Side-chain replacements in an antibody Fv against the mRNA interferase RelE/StbE

The target was the mRNA interferase RelE/StbE from Actinomycetes: MTYEIIWEPRATNAALRFLKDDPVGLSAVYETVDTLAAEPRPANSIPYGSDDVLRLHIGDYRILYLIDDDVIRILVTHLGRVT

The starting Fv, with its heavy chain (HC) and light chain (LC) each numbered sequentially, was: VH: EVQLVQSGAEVKKPGESLKISCKGSGYTIGIQIIGWVRQMPGKGLEWMGIITAAIKWIRYSPSFQGQVTISADKSITTAYLQWSSLKASDTAMYYCARLVFWKNGIDLHWGQGTLVTVSS VL: DIVMTQTPLSSPVTLGQPASISCRSSQSLVDSKGYNWLYWLQQRPGQPPRLLIYEASKRASGVPDRFSGSGAGTDFTLKISRVEAEDVGVYYCMQDGDYTWTFGGGTKVEIK

Modelled complex:
Amino acid sequence: MTYEIIWEPRATNAALRFLKDDPVGLSAVYETVDTLAAEPRPANSIPYGSDDVLRLHIGDYRILYLIDDDVIRILVTHLGRVT
Amino acid sequence: EVQLVQSGAEVKKPGESLKISCKGSGYTIGIQIIGWVRQMPGKGLEWMGIITAAIKWIRYSPSFQGQVTISADKSITTAYLQWSSLKASDTAMYYCARLVFWKNGIDLHWGQGTLVTVSS
Amino acid sequence: DIVMTQTPLSSPVTLGQPASISCRSSQSLVDSKGYNWLYWLQQRPGQPPRLLIYEASKRASGVPDRFSGSGAGTDFTLKISRVEAEDVGVYYCMQDGDYTWTFGGGTKVEIK
């Protein structure tokens, strides 16, 4: 079962802002998020208020995503970088 | 070594649909941006739009918004450019280009081009 | 939209002599960290474009050192120190700010 991953505009804009500054770090974010398509709830994801809203740390980055099991979709809603 | 291979030349009639492809080889450690560029006979380069392979974000040039569809497969190794209904004015060379940002540089590689001829 | 204006439109040059191509953008191409996101491309007759220069002044891999880029902000220059026969073609400046690509109109370099 493979989930469709969709990046919301806020997360997309953040990714684009970080890309030219930190292409290696952003590549790691993209690769990790891509693995969620096959494994939406990996052991290193932390529930954020519900079983369907999760947070994932990737290097200096933090993402927030929502899982919709009814339509087999993951929505990446937030991407931030810790300084 | 990154190689971009585009689908072969097309001869079409007005009103026909078309989907052309741009396939990259090898691995990538950077986030890729795949752009489509039109070059009309004897003219300069015109940006049509891009797709960011990592996040499937698509941006169209205002001149091409609604005129073409840009897409990519799930593995993001192949990008597509498609028309639902070709016009004679679509006769041109179409290039794809892959822009990759690295820690210590930038790669911008171009496909060989796909010549599209649309005539009755 | 950012407009990229190249001069000259045509640059006939004697073999072994220098060539200089100018590109002006309607807006500054400098990002918040001071980088100039300006590229120079070469298109030889019958070939796809090829990257020569990125970040205004950095040569791409495999590009001979006779090609150099300079400039910042809105005014940029590509120089070829000694033009060779294989340098014939059309040269374009390009910007990719906000992930929208804009090309200059092109400068044809030819041997006279």

All structures and binding effects described here were computed, and none was measured.

The first mutant, LC Y99→R in CDR-L3, was predicted to make the binder less sticky toward the target. The tyrosine had hydrogen-bonded to the backbone of target L16 and rested against target L16 and K20. The arginine mutant could not be placed reliably, so the loss of the ring and its hydrogen bond was only an inferred cause. The starting design remained the template.

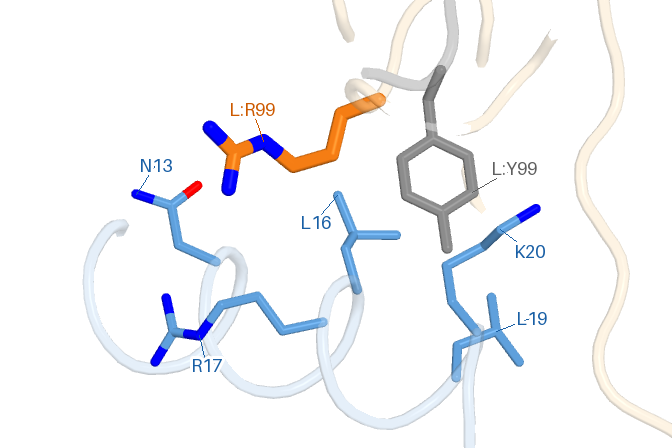
LC Y99→R, with the old side chain in gray, the new one in orange and target N13, L16, R17, L19 and K20 in blue. In every panel, a dashed line is a polar contact in that particular model; the description keeps to bonds found in a majority of the models.

The LC W37→L mutant, in CDR-L1, was expected to bind more weakly than the template. The tryptophan had lain against target K20, and no dependable structure emerged with leucine. A broad ring can cover the hydrocarbon stem of a lysine, which the smaller leucine may have done less well.

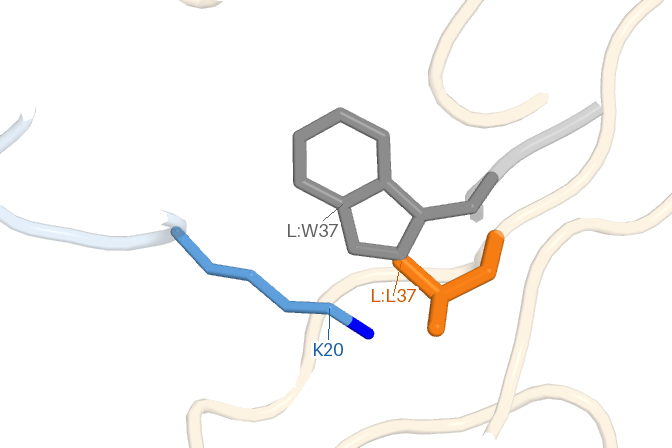
LC W37→L beside target K20.

Introducing HC F101→L in CDR-H3 lowered predicted binding. The phenylalanine had packed against target L19, K20 and P23, whereas the position of the leucine was uncertain. Both side chains are nonpolar, which suggested that size or flatness also mattered here.

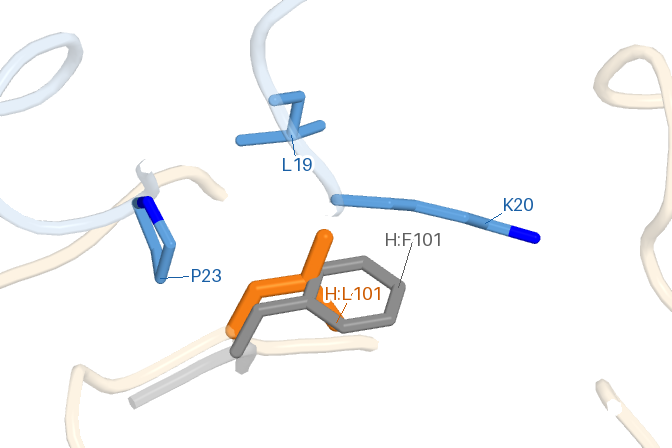
HC F101→L with target L19, K20 and P23.

With HC K56→N introduced in CDR-H2, the computed affinity rose sharply. The lysine had made no lasting contact with the target, but the asparagine hydrogen-bonded to the backbone of target W7, in a strand. A short, neutral amide is well suited to pairing with exposed backbone, and this bond probably accounted for much of the gain. The mutant became the template.

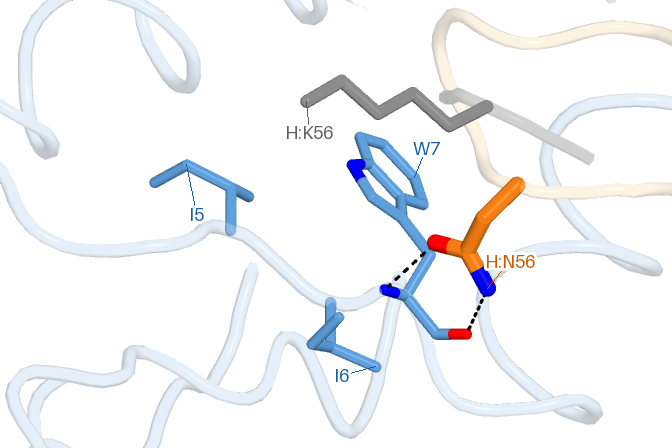
HC K56→N alongside target I5, I6 and W7.

HC G30→A, in CDR-H1, greatly weakened modelled binding. The glycine had only grazed target Y30, and the alanine mutant gave no trustworthy complex, so the contacts did not explain so large a loss. The methyl group may have lacked room, or the loop may have needed a backbone shape that favors glycine.

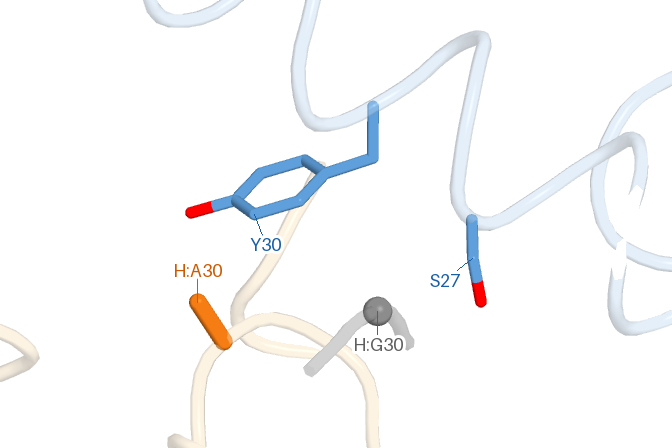
HC G30→A, laid onto the template's pose, near target S27 and Y30.

With HC F101→S, the predicted affinity fell steeply. The ring that had spanned target L19, K20 and P23 was gone, and no clear binding arrangement was found without it. A small, polar serine would be expected to leave most of that surface uncovered.

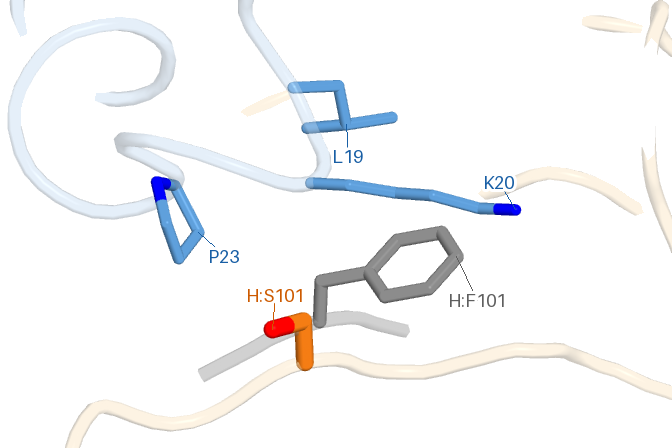
HC F101→S, superimposed on the template's pose, with target L19, K20 and P23.

HC F101→L, now tried on the template carrying HC N56, rendered the modelled binder far less sticky. Once more there was no reliable picture of how leucine would meet target L19, K20 and P23. The added hydrogen bond in CDR-H2 had apparently not made the phenylalanine dispensable.

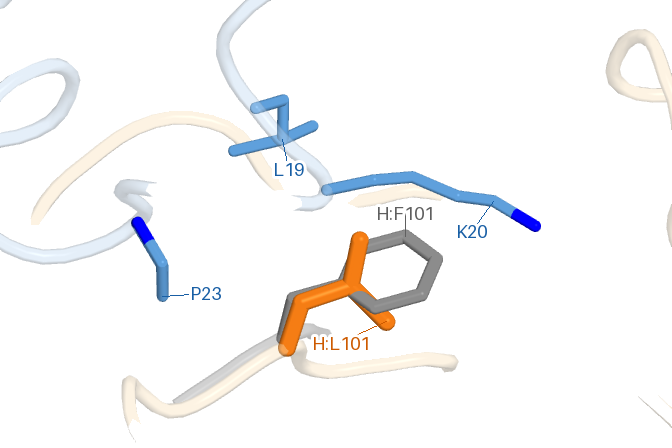
HC F101→L next to target L19, K20 and P23.

The HC W57→F mutant, in CDR-H2, was predicted to bind much more strongly than the template. Both rings packed against target T12 and L16, so the contacts alone did not account for the difference. The smaller ring may have sat more comfortably against these residues, which lie about a helical turn apart. The replacement joined HC N56 in the template.

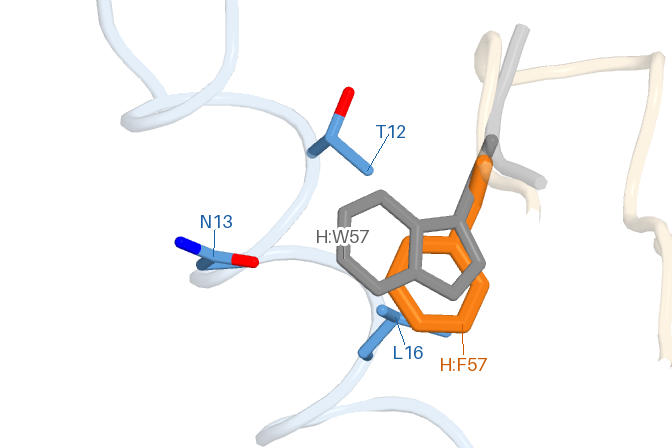
HC W57→F with target T12, N13 and L16.

Introducing HC K103→W in CDR-H3 reduced computed binding. The lysine had brushed target P23 and V24. The tryptophan settled against target V24, but elsewhere HC I55 lost its contact with target A15. The bulky ring may have shifted the binder enough to cost more than it added.

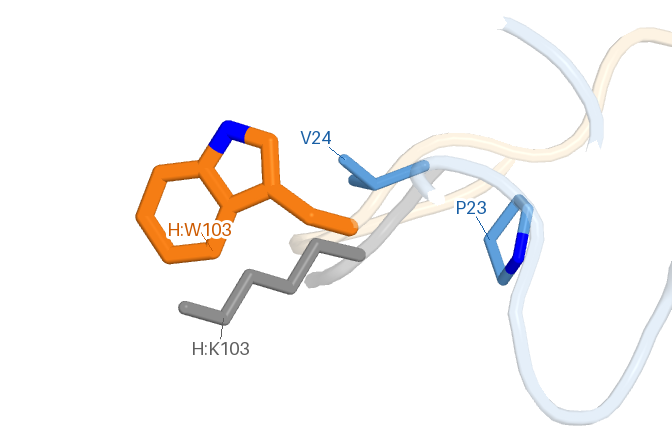
HC K103→W near target P23 and V24.

With HC F101→S introduced again, this time alongside HC N56 and F57, the predicted affinity dropped heavily. The serine mutant had no well-defined docking, and the likeliest cause was still the loss of the ring against target L19, K20 and P23.

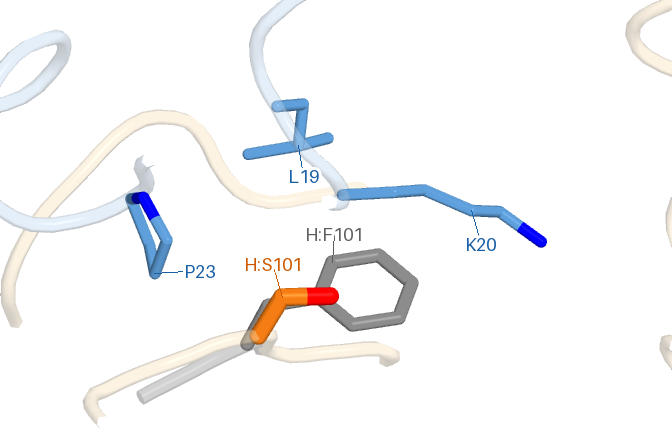
HC F101→S beside target L19, K20 and P23.

LC D96→E, in CDR-L3, left predicted binding about unchanged. The glutamate kept the aspartate's salt bridge to target K20 and added a backbone hydrogen bond to it, while LC Y99 picked up packing against the same lysine. These extra contacts brought no clear benefit, and either acid appeared to serve. The template kept the aspartate.

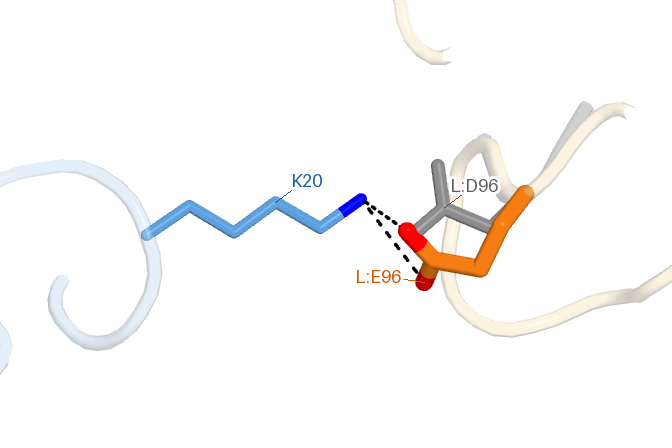
LC D96→E with target K20.

With LC D96→W, the computed affinity fell a long way. The tryptophan lay against target K20 but could not replace the salt bridge. Packing was also lost between HC F101 and target K20, and between HC N56 and target W7. Given that glutamate was tolerated, the missing negative charge was a likely cause, although the added bulk may have contributed too.

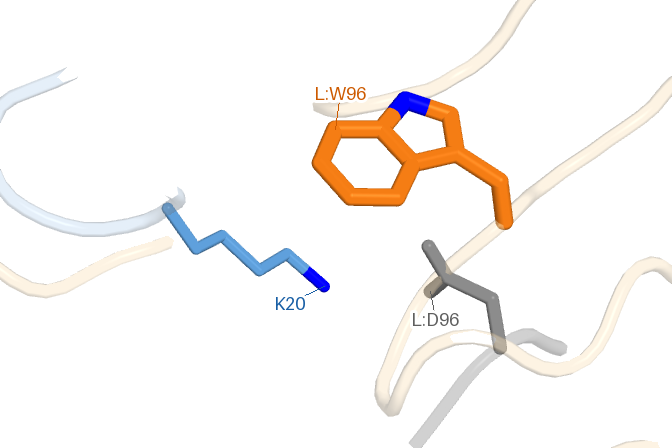
LC D96→W next to target K20.

LC Y99→I was predicted to leave the binder much less sticky. In this template the tyrosine hydrogen-bonded to the backbone of target L16 and leaned on target L16 and L19. The isoleucine mutant could not be positioned with confidence, but its shorter, branched side chain had neither a hydroxyl for that bond nor the reach of a ring.

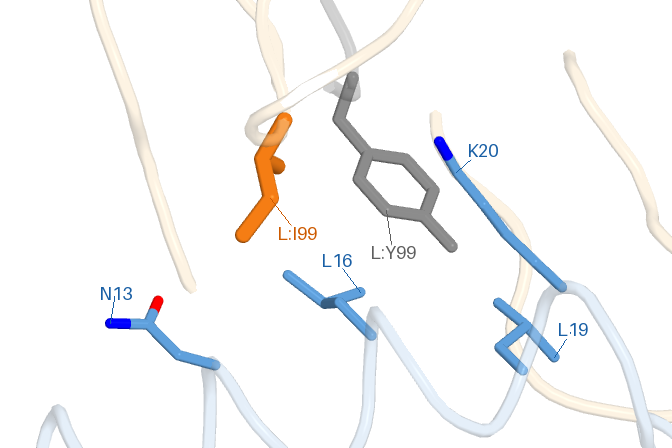
LC Y99→I with target N13, L16, L19 and K20.

The HC T52→I mutant, in CDR-H2, was expected to bind more strongly than the template. The threonine had no consistent contact with the target. The isoleucine lightly touched target L16 and L19, and HC I33 gained packing against target L19. Exchanging a hydroxyl for more hydrocarbon plausibly filled out the nonpolar cluster around these leucines. The replacement was carried into the template with HC N56 and F57.

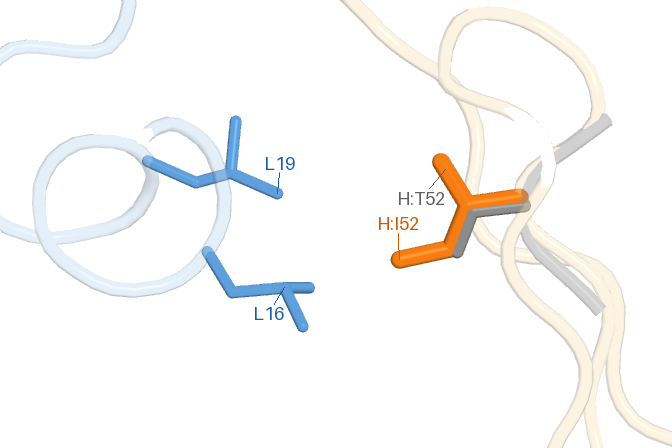
HC T52→I near target L16 and L19.

Introducing LC Y99→F lowered modelled binding. The phenylalanine kept the packing against target L16 and L19 but lost the hydrogen bond to the backbone of target L16. Since the side chains differ only by a hydroxyl, this was the most direct evidence that the bond contributed.

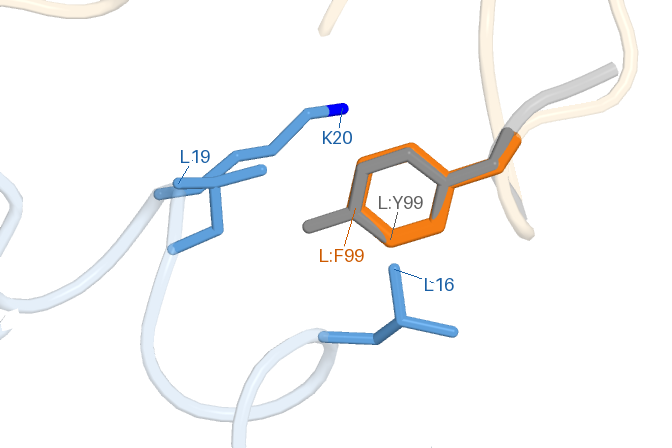
LC Y99→F with target L16, L19 and K20.

With LC W37→M introduced, the predicted affinity declined. Unlike tryptophan, methionine did not stay in contact with target K20. LC K33 also traded its salt bridge with target D21 for a hydrogen bond to that residue's backbone, and new packing of LC Y99 against target K20 apparently did not compensate. As with leucine, a nonaromatic side chain seemed a poor substitute for the broad ring.

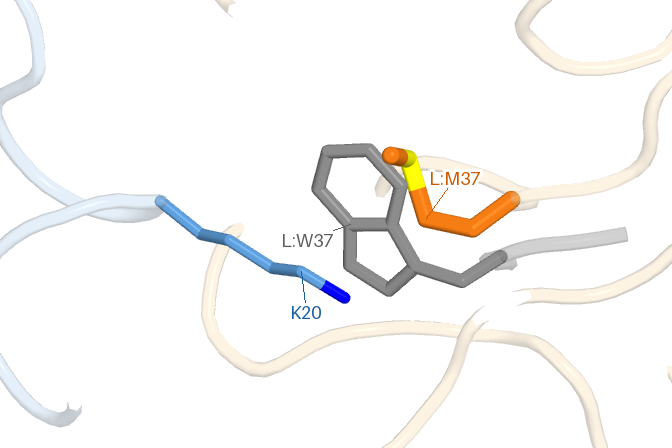
LC W37→M beside target K20.

HC F57→T weakened computed binding. The threonine still met target T12 but no longer reached target L16. Elsewhere, HC I33 lost its packing against target L19, HC I55 its packing against target A15, and HC A54 its backbone hydrogen bond to target W7. Taken with the tryptophan result, this suggested a site that preferred an intermediate size, with phenylalanine also helping to seat its neighbors.

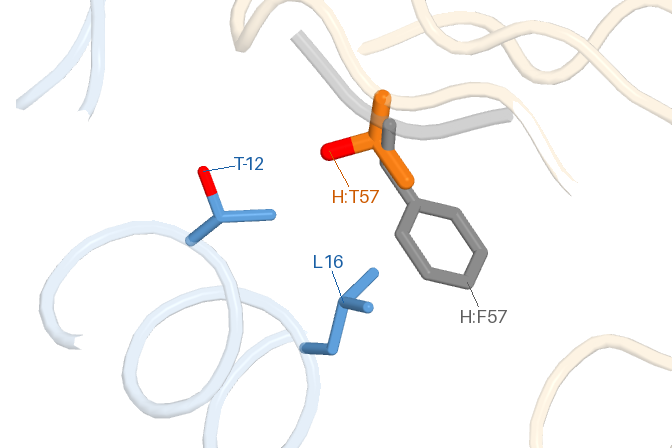
HC F57→T with target T12 and L16.

The best design combined HC K56→N, W57→F and T52→I with an unchanged LC. It was predicted to bind far better than the start, and its interface was modelled with confidence.

Its sequence was: VH: EVQLVQSGAEVKKPGESLKISCKGSGYTIGIQIIGWVRQMPGKGLEWMGIIIAAINFIRYSPSFQGQVTISADKSITTAYLQWSSLKASDTAMYYCARLVFWKNGIDLHWGQGTLVTVSS VL: DIVMTQTPLSSPVTLGQPASISCRSSQSLVDSKGYNWLYWLQQRPGQPPRLLIYEASKRASGVPDRFSGSGAGTDFTLKISRVEAEDVGVYYCMQDGDYTWTFGGGTKVEIK

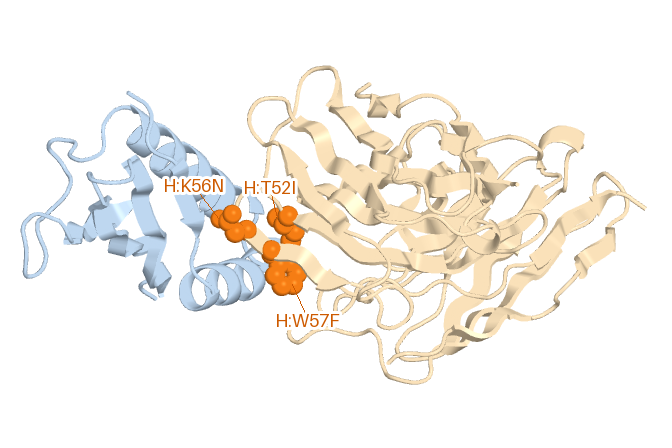
The whole final complex, with the target in pale blue, the binder in pale orange and the side chains that differ from the start as orange spheres.

The predictions favored a binder that covered the target's helical surface around T12, L16 and L19 with nonpolar side chains of suitable size. Phenylalanine did best among the residues tried at HC 57 and at HC 101, where it spanned target L19, K20 and P23, and isoleucine was preferred to threonine at HC 52. HC I31, I33, A54 and I55 completed the packing, out to target W7, L26 and Y30, but were not varied.

Around that surface, the predictions favored hydrogen bonds to the target's backbone, from asparagine at HC 56 to target W7 and from tyrosine at LC 99 to target L16. Target K20 was best served by tryptophan at LC 37 and either acid at LC 96, while LC K33, also not varied, paired with target D21. The predictions argued against removing the rings at HC 57, HC 101, LC 37 or LC 99, dropping the hydroxyl of LC Y99, replacing HC G30 even with alanine, and placing tryptophan at HC 57, HC 103 or LC 96.